# Fitting a minibinder to a Burkholderia Fis family regulator

A lone tryptophan marks the binding site on this Fis family transcriptional regulator from Burkholderia. It sits in a loop beside helices that mix small hydrophobic side chains with acidic ones, while another loop offers proline, arginine and open backbone.

Target sequence: MRKATSRSRRPLTKTQLLPLPAEQARRLSLKHHLALAVLRDGRGDVETVATLVNMLHLAYFLRVIGDTELDRYRRAEAALDACVARAERGEPWSLTADERTSLEQLVTTHDAQLATVPVHRYLDAWDCVQRVIVPGGRSPIVPVAGADQ

Starting binder, 85 residues: SILEKNVKEVYKLLEKYPGVELKFLFLKRDGSYILAFIFKGDRILLRIEPDKVTMNIHEKSSGKTYIATMSFDEFKKKIEKILSR

Backbone model:
């Protein structure tokens, strides 16, 4: 029987235990770097931002187990949020210098993740990203404490 | 919550129109949702809040961008007119 690849609690295949193929990792990295460059140059649009938002969430779900240093993800989220807020006001899709730095650090972090991630981990992380984009979904990235009730 | 209810209503509304290509839903830190989709080449970004929706439309044919904020009820009428064309 042909099963859907990559999903669920089914036993993993040998292919799913292997690292993400290097060519696929390079194509994803190029896509992310290109999206960032386009946005940096003020030539971005909603699809450019969508690529980076998906990358942000994927990078978050692929973070090292037990890593409590969330600032890189928070800064990247804030950068994308500010970019969208400016675009909502009719300003160009653009980034400030600090926002560019924050997203560059995220892309670099995610490149390192892509270089080492097993296929099953990558696909599980994508499943988590899909759950963010459904009704009732919430950002998985915990905000800085300071938003008291 | 009202926000989650509003987002679900938008999803149900969009499902009625097979030409809608959903791109992403992004929950911002302030608790609003950003929903992005493409319809007939037009790129549409919605900021969904409990009491209002801000609609940013980049129209492919003209290259122009239209931005408007309205109540959720007004949004539902407007978007159905847009998607019915």
């Amino acid at each position: 029987m042909r099963k859907a690849t990559s999903r669920s609690r089914r036993p993993l295949t040998k292919t799913q235990l292997l690292p993400l193929p290097a060519e696929q990792a390079r194509r994803l990295s190029l896509k992310h770097h290109l999206a960032l460059a386009v946005l940096r140059d003020g030539r971005g649009d909603v699809e450019t931002v969508a690529t980076l938002v998906n990358m942000l969430h994927l990078a978050y779900f692929l973070r090292v187990i037990g890593d409590t240093e969330l600032d890189r993800y928070r800064r990247a989220e804030a950068a994308l949020d500010a970019c969208v807020a400016r675009a909502e006001r009719g300003e160009p899709w653009s980034l400030t210098a600090d926002e560019r730095t924050s997203l560059e650090q995220l892309v670099t972090t995610h490149d390192a993740q892509l270089a080492t991630v097993p296929v099953h981990r990558y696909l599980d992380a994508w499943d988590c990203v899909q759950r963010v984009i459904v009704p009732g979904g919430r950002s998985p990235i915990v905000p800085v404490a300071g938003a008291d009730q | 919550s009202i926000l989650e209810k509003n987002v679900k209503e938008v999803y149900k509304l969009l499902e009625k129109y097979p030409g809608v290509e959903l791109k992403f839903l992004f929950l911002k830190r302030d608790g609003s949702y950003i929903l992005a989709f493409i319809f007939k080449g037009d790129r549409i970004l919605l900021r969904i809040e409990p009491d209002k929706v801000t609609m940013n439309i980049h129209e492919k044919s003209s290259g122009k961008t239209y931005i408007a904020t309205m109540s959720f009820d007004e949004f539902k009428k407007k978007i159905e007119k847009i998607l019915s064309r």

Nothing here is measured: all structures and outcomes are computed predictions. Each trial makes one or more swaps in the parent, the best binder so far.

## Trial 1: Leu45Ile

Leu45, on the binder's third strand, rests against target Trp93. Carrying Leu45Ile, the modelled complex appears less stable than the parent's. No reliable pose emerges, but branching nearer the backbone may spoil the fit against the ring. Leucine stays.

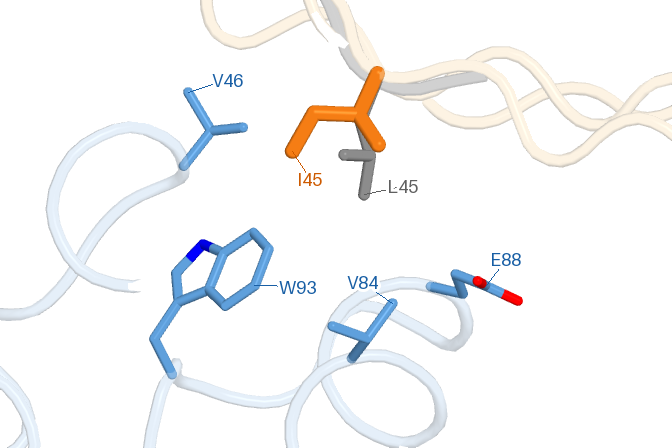
Leu45Ile laid onto the parent's pose, with the old side chain gray, the new one orange, and target Val46, Val84, Glu88 and Trp93 blue. The close-ups each come from a single predicted structure, whose polar contacts are dashed; the text goes by what most predictions agree on, which may be fewer bonds.

## Trial 2: Tyr11Phe, Phe24Val, Leu27Tyr

Tyr11 in the first helix touches target Pro135. On the first strand, Phe24 covers target Val49 and Ala50, and Leu27 meets target Arg138. The swaps yield a binder predicted to grip about as firmly as the parent. Its placement is uncertain, so contacts cannot explain the tie. The parent stands.

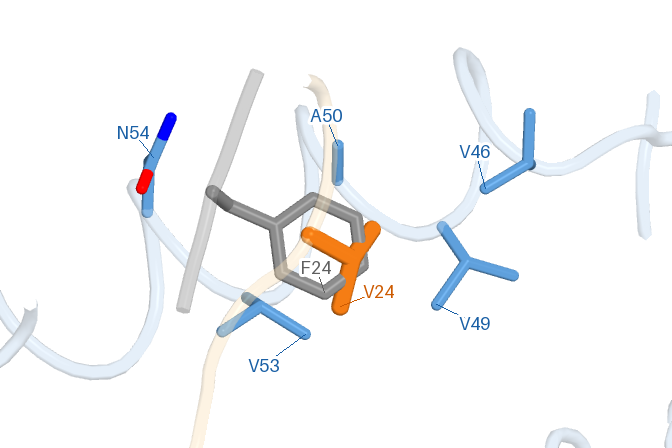
Phe24Val near target Val49, Ala50 and Val53.

## Trial 3: Gly19Glu

Gly19 lies in a binder loop with no steady target contact. The glutamate variant is predicted to be about as tight a binder as the parent. Its pose is unresolved, though the position is probably too remote to matter. Glycine stays.

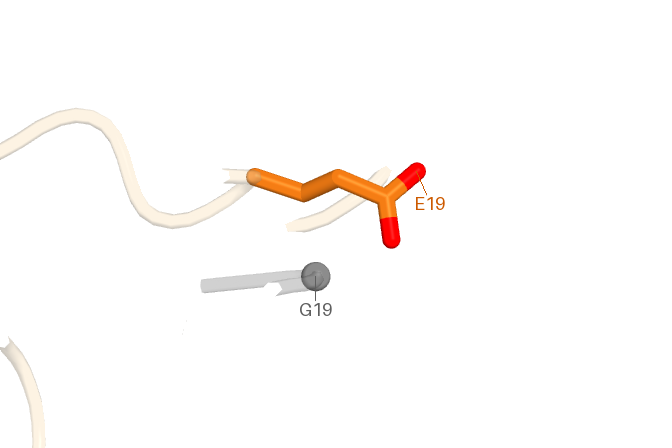
Gly19Glu, with no target residue close enough to draw.

## Trial 4: Phe26Met, Lys28Asn, Arg47His

First-strand Phe26 has no lasting contact, whereas Lys28 forms salt bridges with target Asp81 and Glu88, and third-strand Arg47 also pairs with that glutamate. The computed binding outcome is a loss, and the swaps are dropped. No dependable pose results; removing positive charge opposite an acidic helix is a plausible cause.

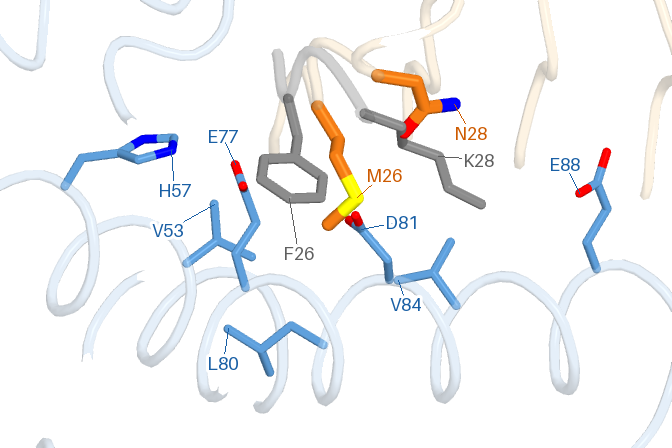
Phe26Met and Lys28Asn near target Asp81, Val84 and Glu88.

## Trial 5: Asn56Asp

Asn56, on the fourth strand, hydrogen-bonds to the backbone of target Ala87. With Asn56Asp, the binder is predicted to hold the target less firmly. The geometry is uncertain, but aspartate cannot donate that bond and may be repelled by target Glu88. Asparagine stays.

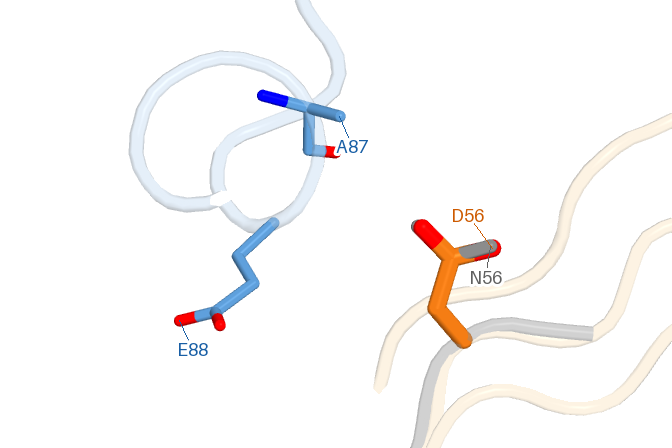
Asn56Asp laid onto the parent's pose beside target Ala87 and Glu88.

## Trial 6: Tyr11Leu, Phe24Met, Phe26Met

Tyr11 lies against target Pro135, Phe24 against target Val49 and Ala50, and Phe26 lacks a steady partner. The combination is modelled as roughly affinity-neutral and is not kept. Leu11 retains the proline contact and Met24 only the alanine, while Met26 reaches target Val84 and binder Ala36 meets target Val46. Packing gained may offset packing lost.

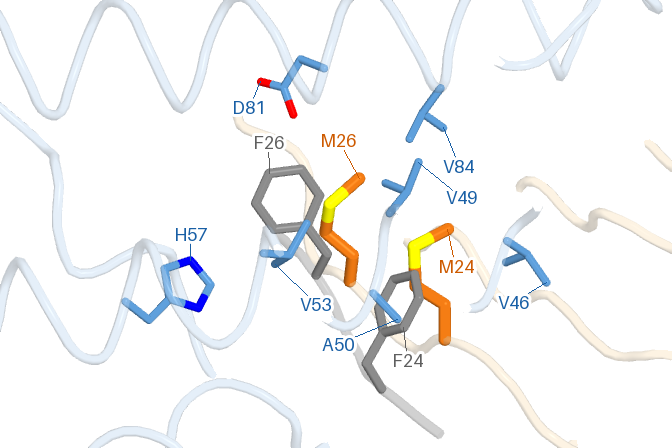
Phe24Met and Phe26Met among target Val49, Ala50, Val53 and Val84.

## Trial 7: Leu27Lys, Arg43Ile, Leu45Ser

Leu27 touches target Arg138 and Leu45 target Trp93, while third-strand Arg43 pairs with target Asp45 and leans on target Val46. With these swaps, the predicted complex looks less stable, so the parent remains. There is no trustworthy pose; charge repulsion, a missing salt bridge and lost hydrophobic cover could each contribute.

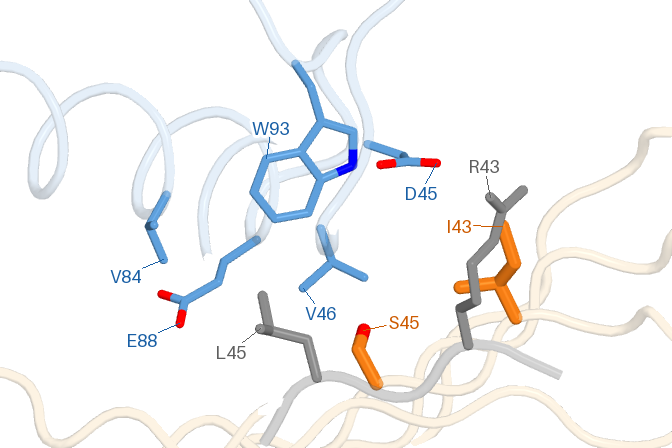
Arg43Ile and Leu45Ser near target Asp45, Val46 and Trp93.

## Trial 8: Leu45Phe

The leucine against target Trp93 becomes aromatic. Leu45Phe yields a binder expected to grip less firmly than the parent, and is discarded. It cannot be placed with confidence, but the ring may be too bulky here. Together with isoleucine, this suggests that hydrophobicity alone is insufficient.

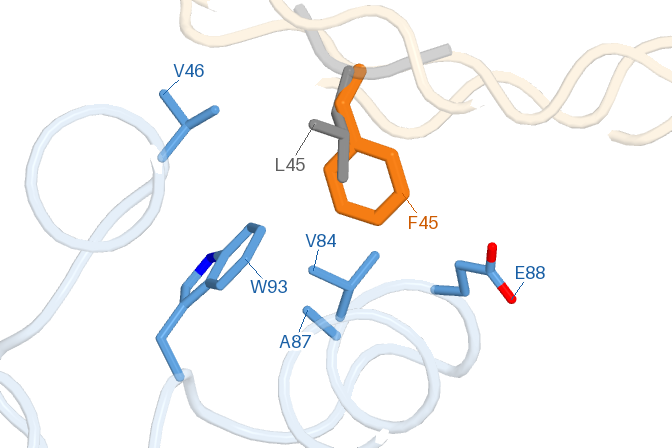
Leu45Phe among target Val46, Val84, Ala87 and Trp93.

## Trial 9: Leu27Glu, Ile38Lys, Leu45Val

Leu27, second-strand Ile38 and Leu45 contact target Arg138, Glu47 and Trp93, respectively. The variant is predicted to be a looser binder and is set aside. Its pose is unsettled. Both new charges look complementary to their neighbours, so the shorter valine is a suspect, though its effect is not isolated.

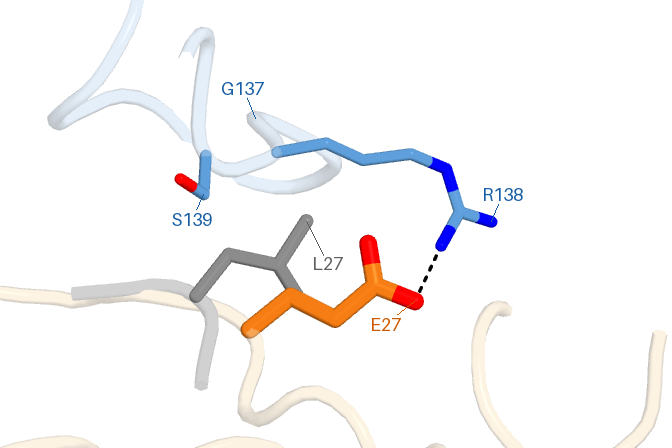
Leu27Glu beside target Gly137, Arg138 and Ser139.

## Trial 10: Tyr11Lys, Leu27Ser, Lys28Met

Tyr11 and Leu27 meet the target loop at Pro135 and Arg138, and Lys28 bridges target Asp81 and Glu88. Against the parent, the predicted result is a loss in binding, and nothing carries forward. Without a firm pose the cause is uncertain, although methionine cannot replace lysine's salt bridges.

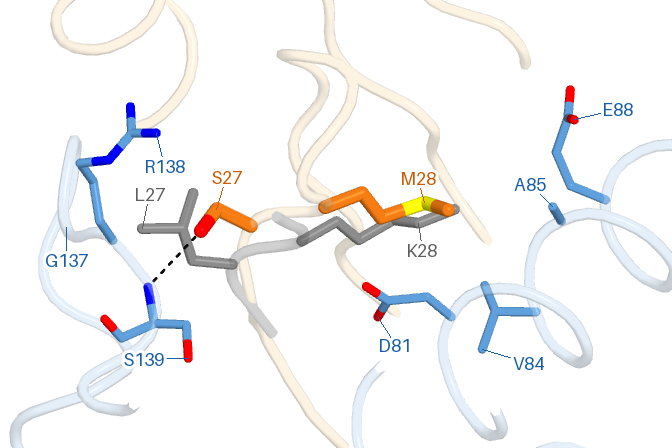
Lys28Met and Leu27Ser with target Asp81, Glu88, Arg138 and Ser139.

## Trial 11: Lys23Glu, Phe24Ile, Leu45Ala

First-strand Lys23 lies along target Glu47, Phe24 covers target Val49 and Ala50, and Leu45 meets target Trp93. With these swaps, the modelled binder holds on less firmly, and the parent is retained. No clear pose forms. An acid facing an acid, along with smaller hydrophobic side chains, could account for the decline.

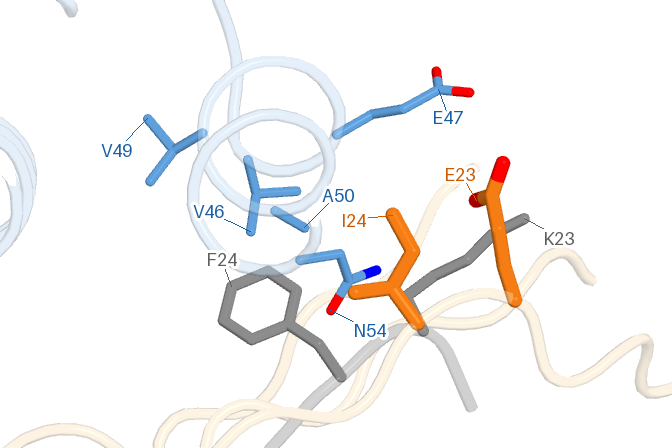
Phe24Ile and Lys23Glu near target Glu47, Val49 and Ala50.

## Trial 12: Leu27Asp

Leu27 rests on target Arg138. Carrying Leu27Asp, the computed complex appears far more stable, and this variant becomes the parent. Asp27 keeps the arginine contact and hydrogen-bonds to the backbone of target Ser139. Binder Phe24 now reaches target Val84, and Phe26 reaches target Leu80 and Asp81. A short carboxylate beside a positive residue probably anchors the loop and helps seat the whole strand.

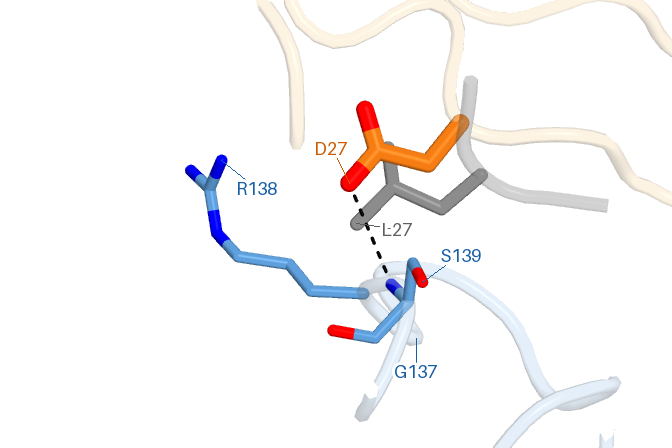
Leu27Asp beside target Gly137, Arg138 and Ser139.

## Trial 13: Tyr33Arg, Thr54Ile, Ile57Leu

Second-strand Tyr33 hydrogen-bonds to the target backbone at Gly136 and Gly137; fourth-strand Thr54 and Ile57 have no steady partners on the target. The result is predicted to be a tighter binder, and all three swaps carry forward. Arg33 keeps the bond to target Gly137 but sits near the like charge of target Arg138, while Ile54 and Leu57 stay unengaged. Binder Arg29 gains contact with target Pro143, and Ile38 loses target Val46. These contacts do not clearly explain the gain.

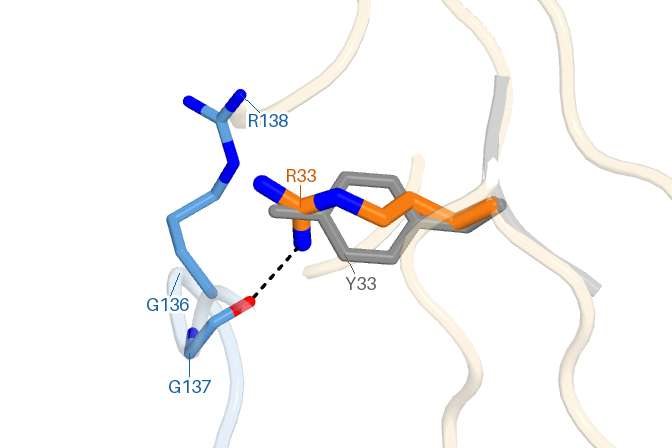
Tyr33Arg beside target Gly136, Gly137 and Arg138.

## Trial 14: Arg47Glu

Binder Arg47 forms a salt bridge with target Glu88. Reversing its charge is predicted to reduce affinity sharply, so arginine stays. The variant has no reliable pose, but the likely cause is an attraction turned into repulsion.

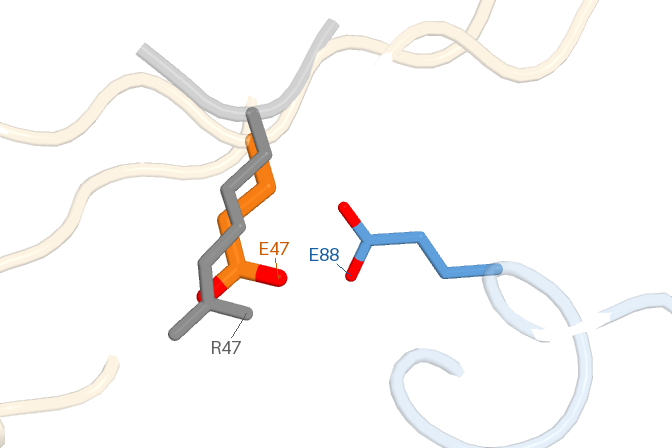
Arg47Glu opposite target Glu88.

## Trial 15: Glu4Lys, Leu25Ser, Arg33Asn

Glu4 in the first helix grazes target Arg138. First-strand Leu25 brushes target Val132, Ile133, Val134 and Gly137, and Arg33 bonds to that glycine's backbone. Carrying the swaps, the modelled complex appears far less stable, and they are rejected. Placement is uncertain. Serine may suit the hydrophobic patch poorly, lysine may repel the target's arginine, and asparagine may fall short of the backbone.

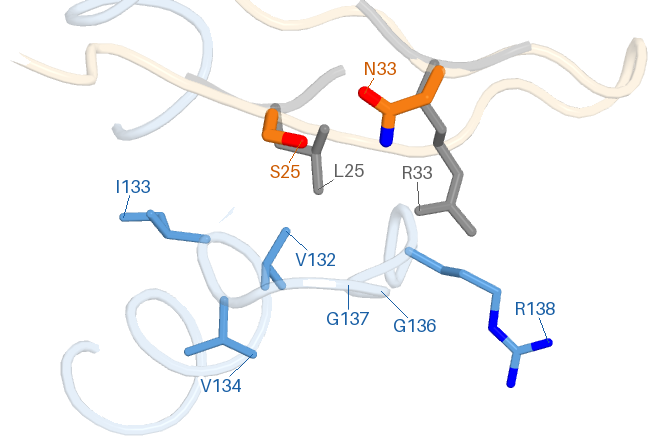
Leu25Ser and Arg33Asn near target Val132, Ile133, Gly137 and Arg138.

## Trial 16: Val7Ile, Lys23Ala, Asp27Ala

Helical Val7 skims target Pro135, and Lys23 touches target Val46 and pairs with target Glu47. Asp27 holds target Arg138 by a salt bridge and target Ser139 by its backbone. The swaps yield a binder predicted to grip far less firmly, so the parent stands. Ile7 and Ala27 make no steady contact, Ala23 makes only glancing ones, and binder Arg29 loses a hydrogen bond to target Ser139. Binder Arg43 picks up target Glu47, apparently too little to replace the lost polar anchors.

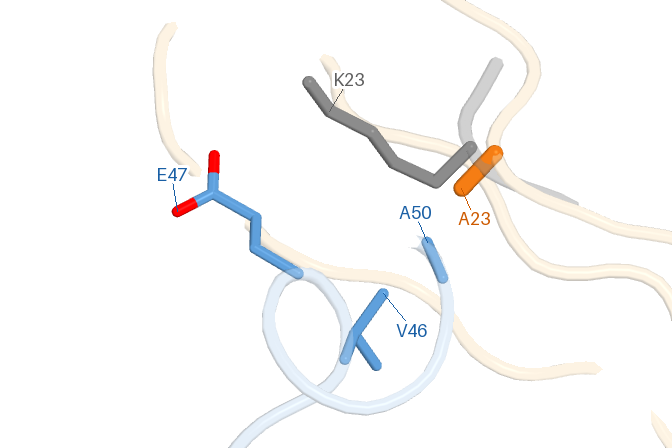
Lys23Ala near target Val46, Glu47 and Ala50.

## Trial 17: Lys28Ser

Lys28 engages target Asp81 through packing, a salt bridge and a bond to its backbone. The serine variant is computed to be a looser binder and is dropped. Ser28 and the backbone of binder Arg29 hydrogen-bond to that aspartate, and Ile54 meets target Glu88, but Arg29 loses its links to target Glu77, Ser139 and Ile141. Neutral hydrogen bonds seem a poor substitute for lysine's charge and reach.

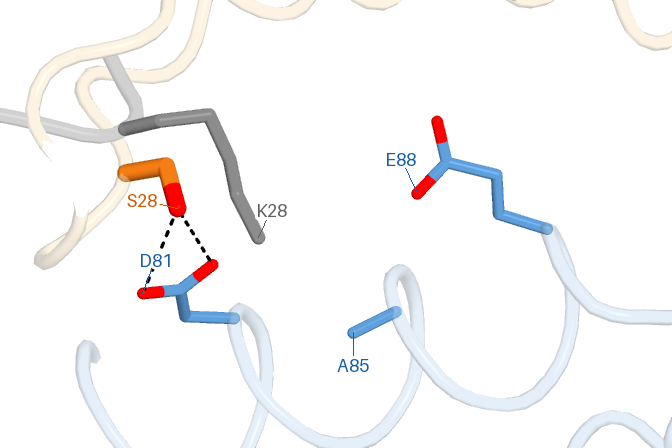
Lys28Ser near target Asp81, Ala85 and Glu88.

## Trial 18: Leu25Ala, Phe26Tyr, Asp30Arg

Leu25 only brushes the target around Ile133, Phe26 lies on target Val53, Leu80 and Asp81, and loop residue Asp30 has no steady contact. The predicted binding outcome is a large gain, and the swaps are kept. Tyr26 hydrogen-bonds to target Asp81 and rests on target Val84, Ala25 lightly touches target Val53, His57, Val132 and Ile133, and Arg30 stays free.

New hydrogen bonds involving backbone join binder Lys23, Asp27 and Arg33 to target Asn54, Ser139 and Val132, respectively. Lys23 loses target Val46, and Arg29 its bonds to target Glu77 and Ser139. Alanine may let the strand settle closer while tyrosine adds a polar anchor, but no single swap can take the credit.

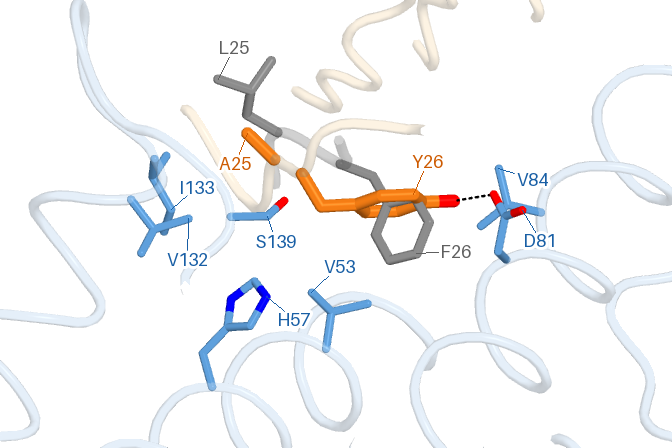
Phe26Tyr and Leu25Ala among target Val53, His57, Asp81, Val84 and Ile133.

## The resulting design

The best design comes from trial 18 and is predicted to bind far better than the start. It carries Leu25Ala, Phe26Tyr, Leu27Asp, Asp30Arg, Tyr33Arg, Thr54Ile and Ile57Leu.

Final sequence: SILEKNVKEVYKLLEKYPGVELKFAYDKRRGSRILAFIFKGDRILLRIEPDKVIMNLHEKSSGKTYIATMSFDEFKKKIEKILSR

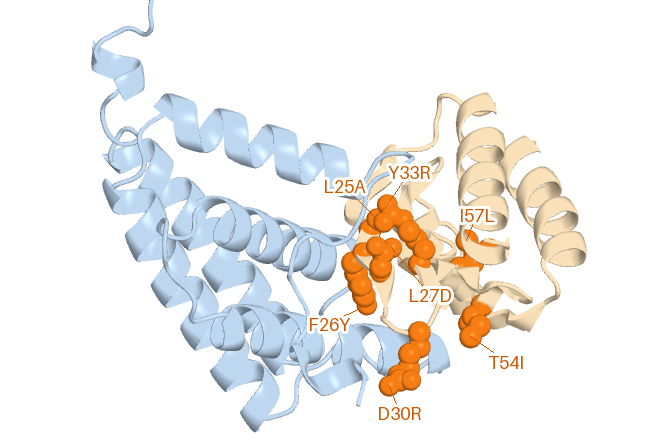
The whole final complex, with the target pale blue, the binder pale orange, and side chains that differ from the start as orange spheres.

## What this target wants

The predictions favor positive side chains facing the target's acids. Single swaps support binder Arg47 against target Glu88 and Lys28 against target Asp81. Binder Lys23 and Arg43, near target Glu47 and Asp45, fit the pattern, though they change only in combinations. Opposite target Arg138 and Ser139 the preference reverses, and aspartate at binder position 27 gives the clearest isolated gain.

Leucine is favored at binder position 45, against target Trp93: every variant replacing it fares worse. Position 56 prefers asparagine to aspartate, probably as a donor to the backbone of target Ala87. Binder Ala25 and Tyr26 are favored as part of a group, as is Arg33. Positions 11 and 24 appear to tolerate some other hydrophobic residues.

The predictions argue against placing acids opposite the target's acidic helices, stripping away the salt bridges, or reshaping the leucine beside the tryptophan.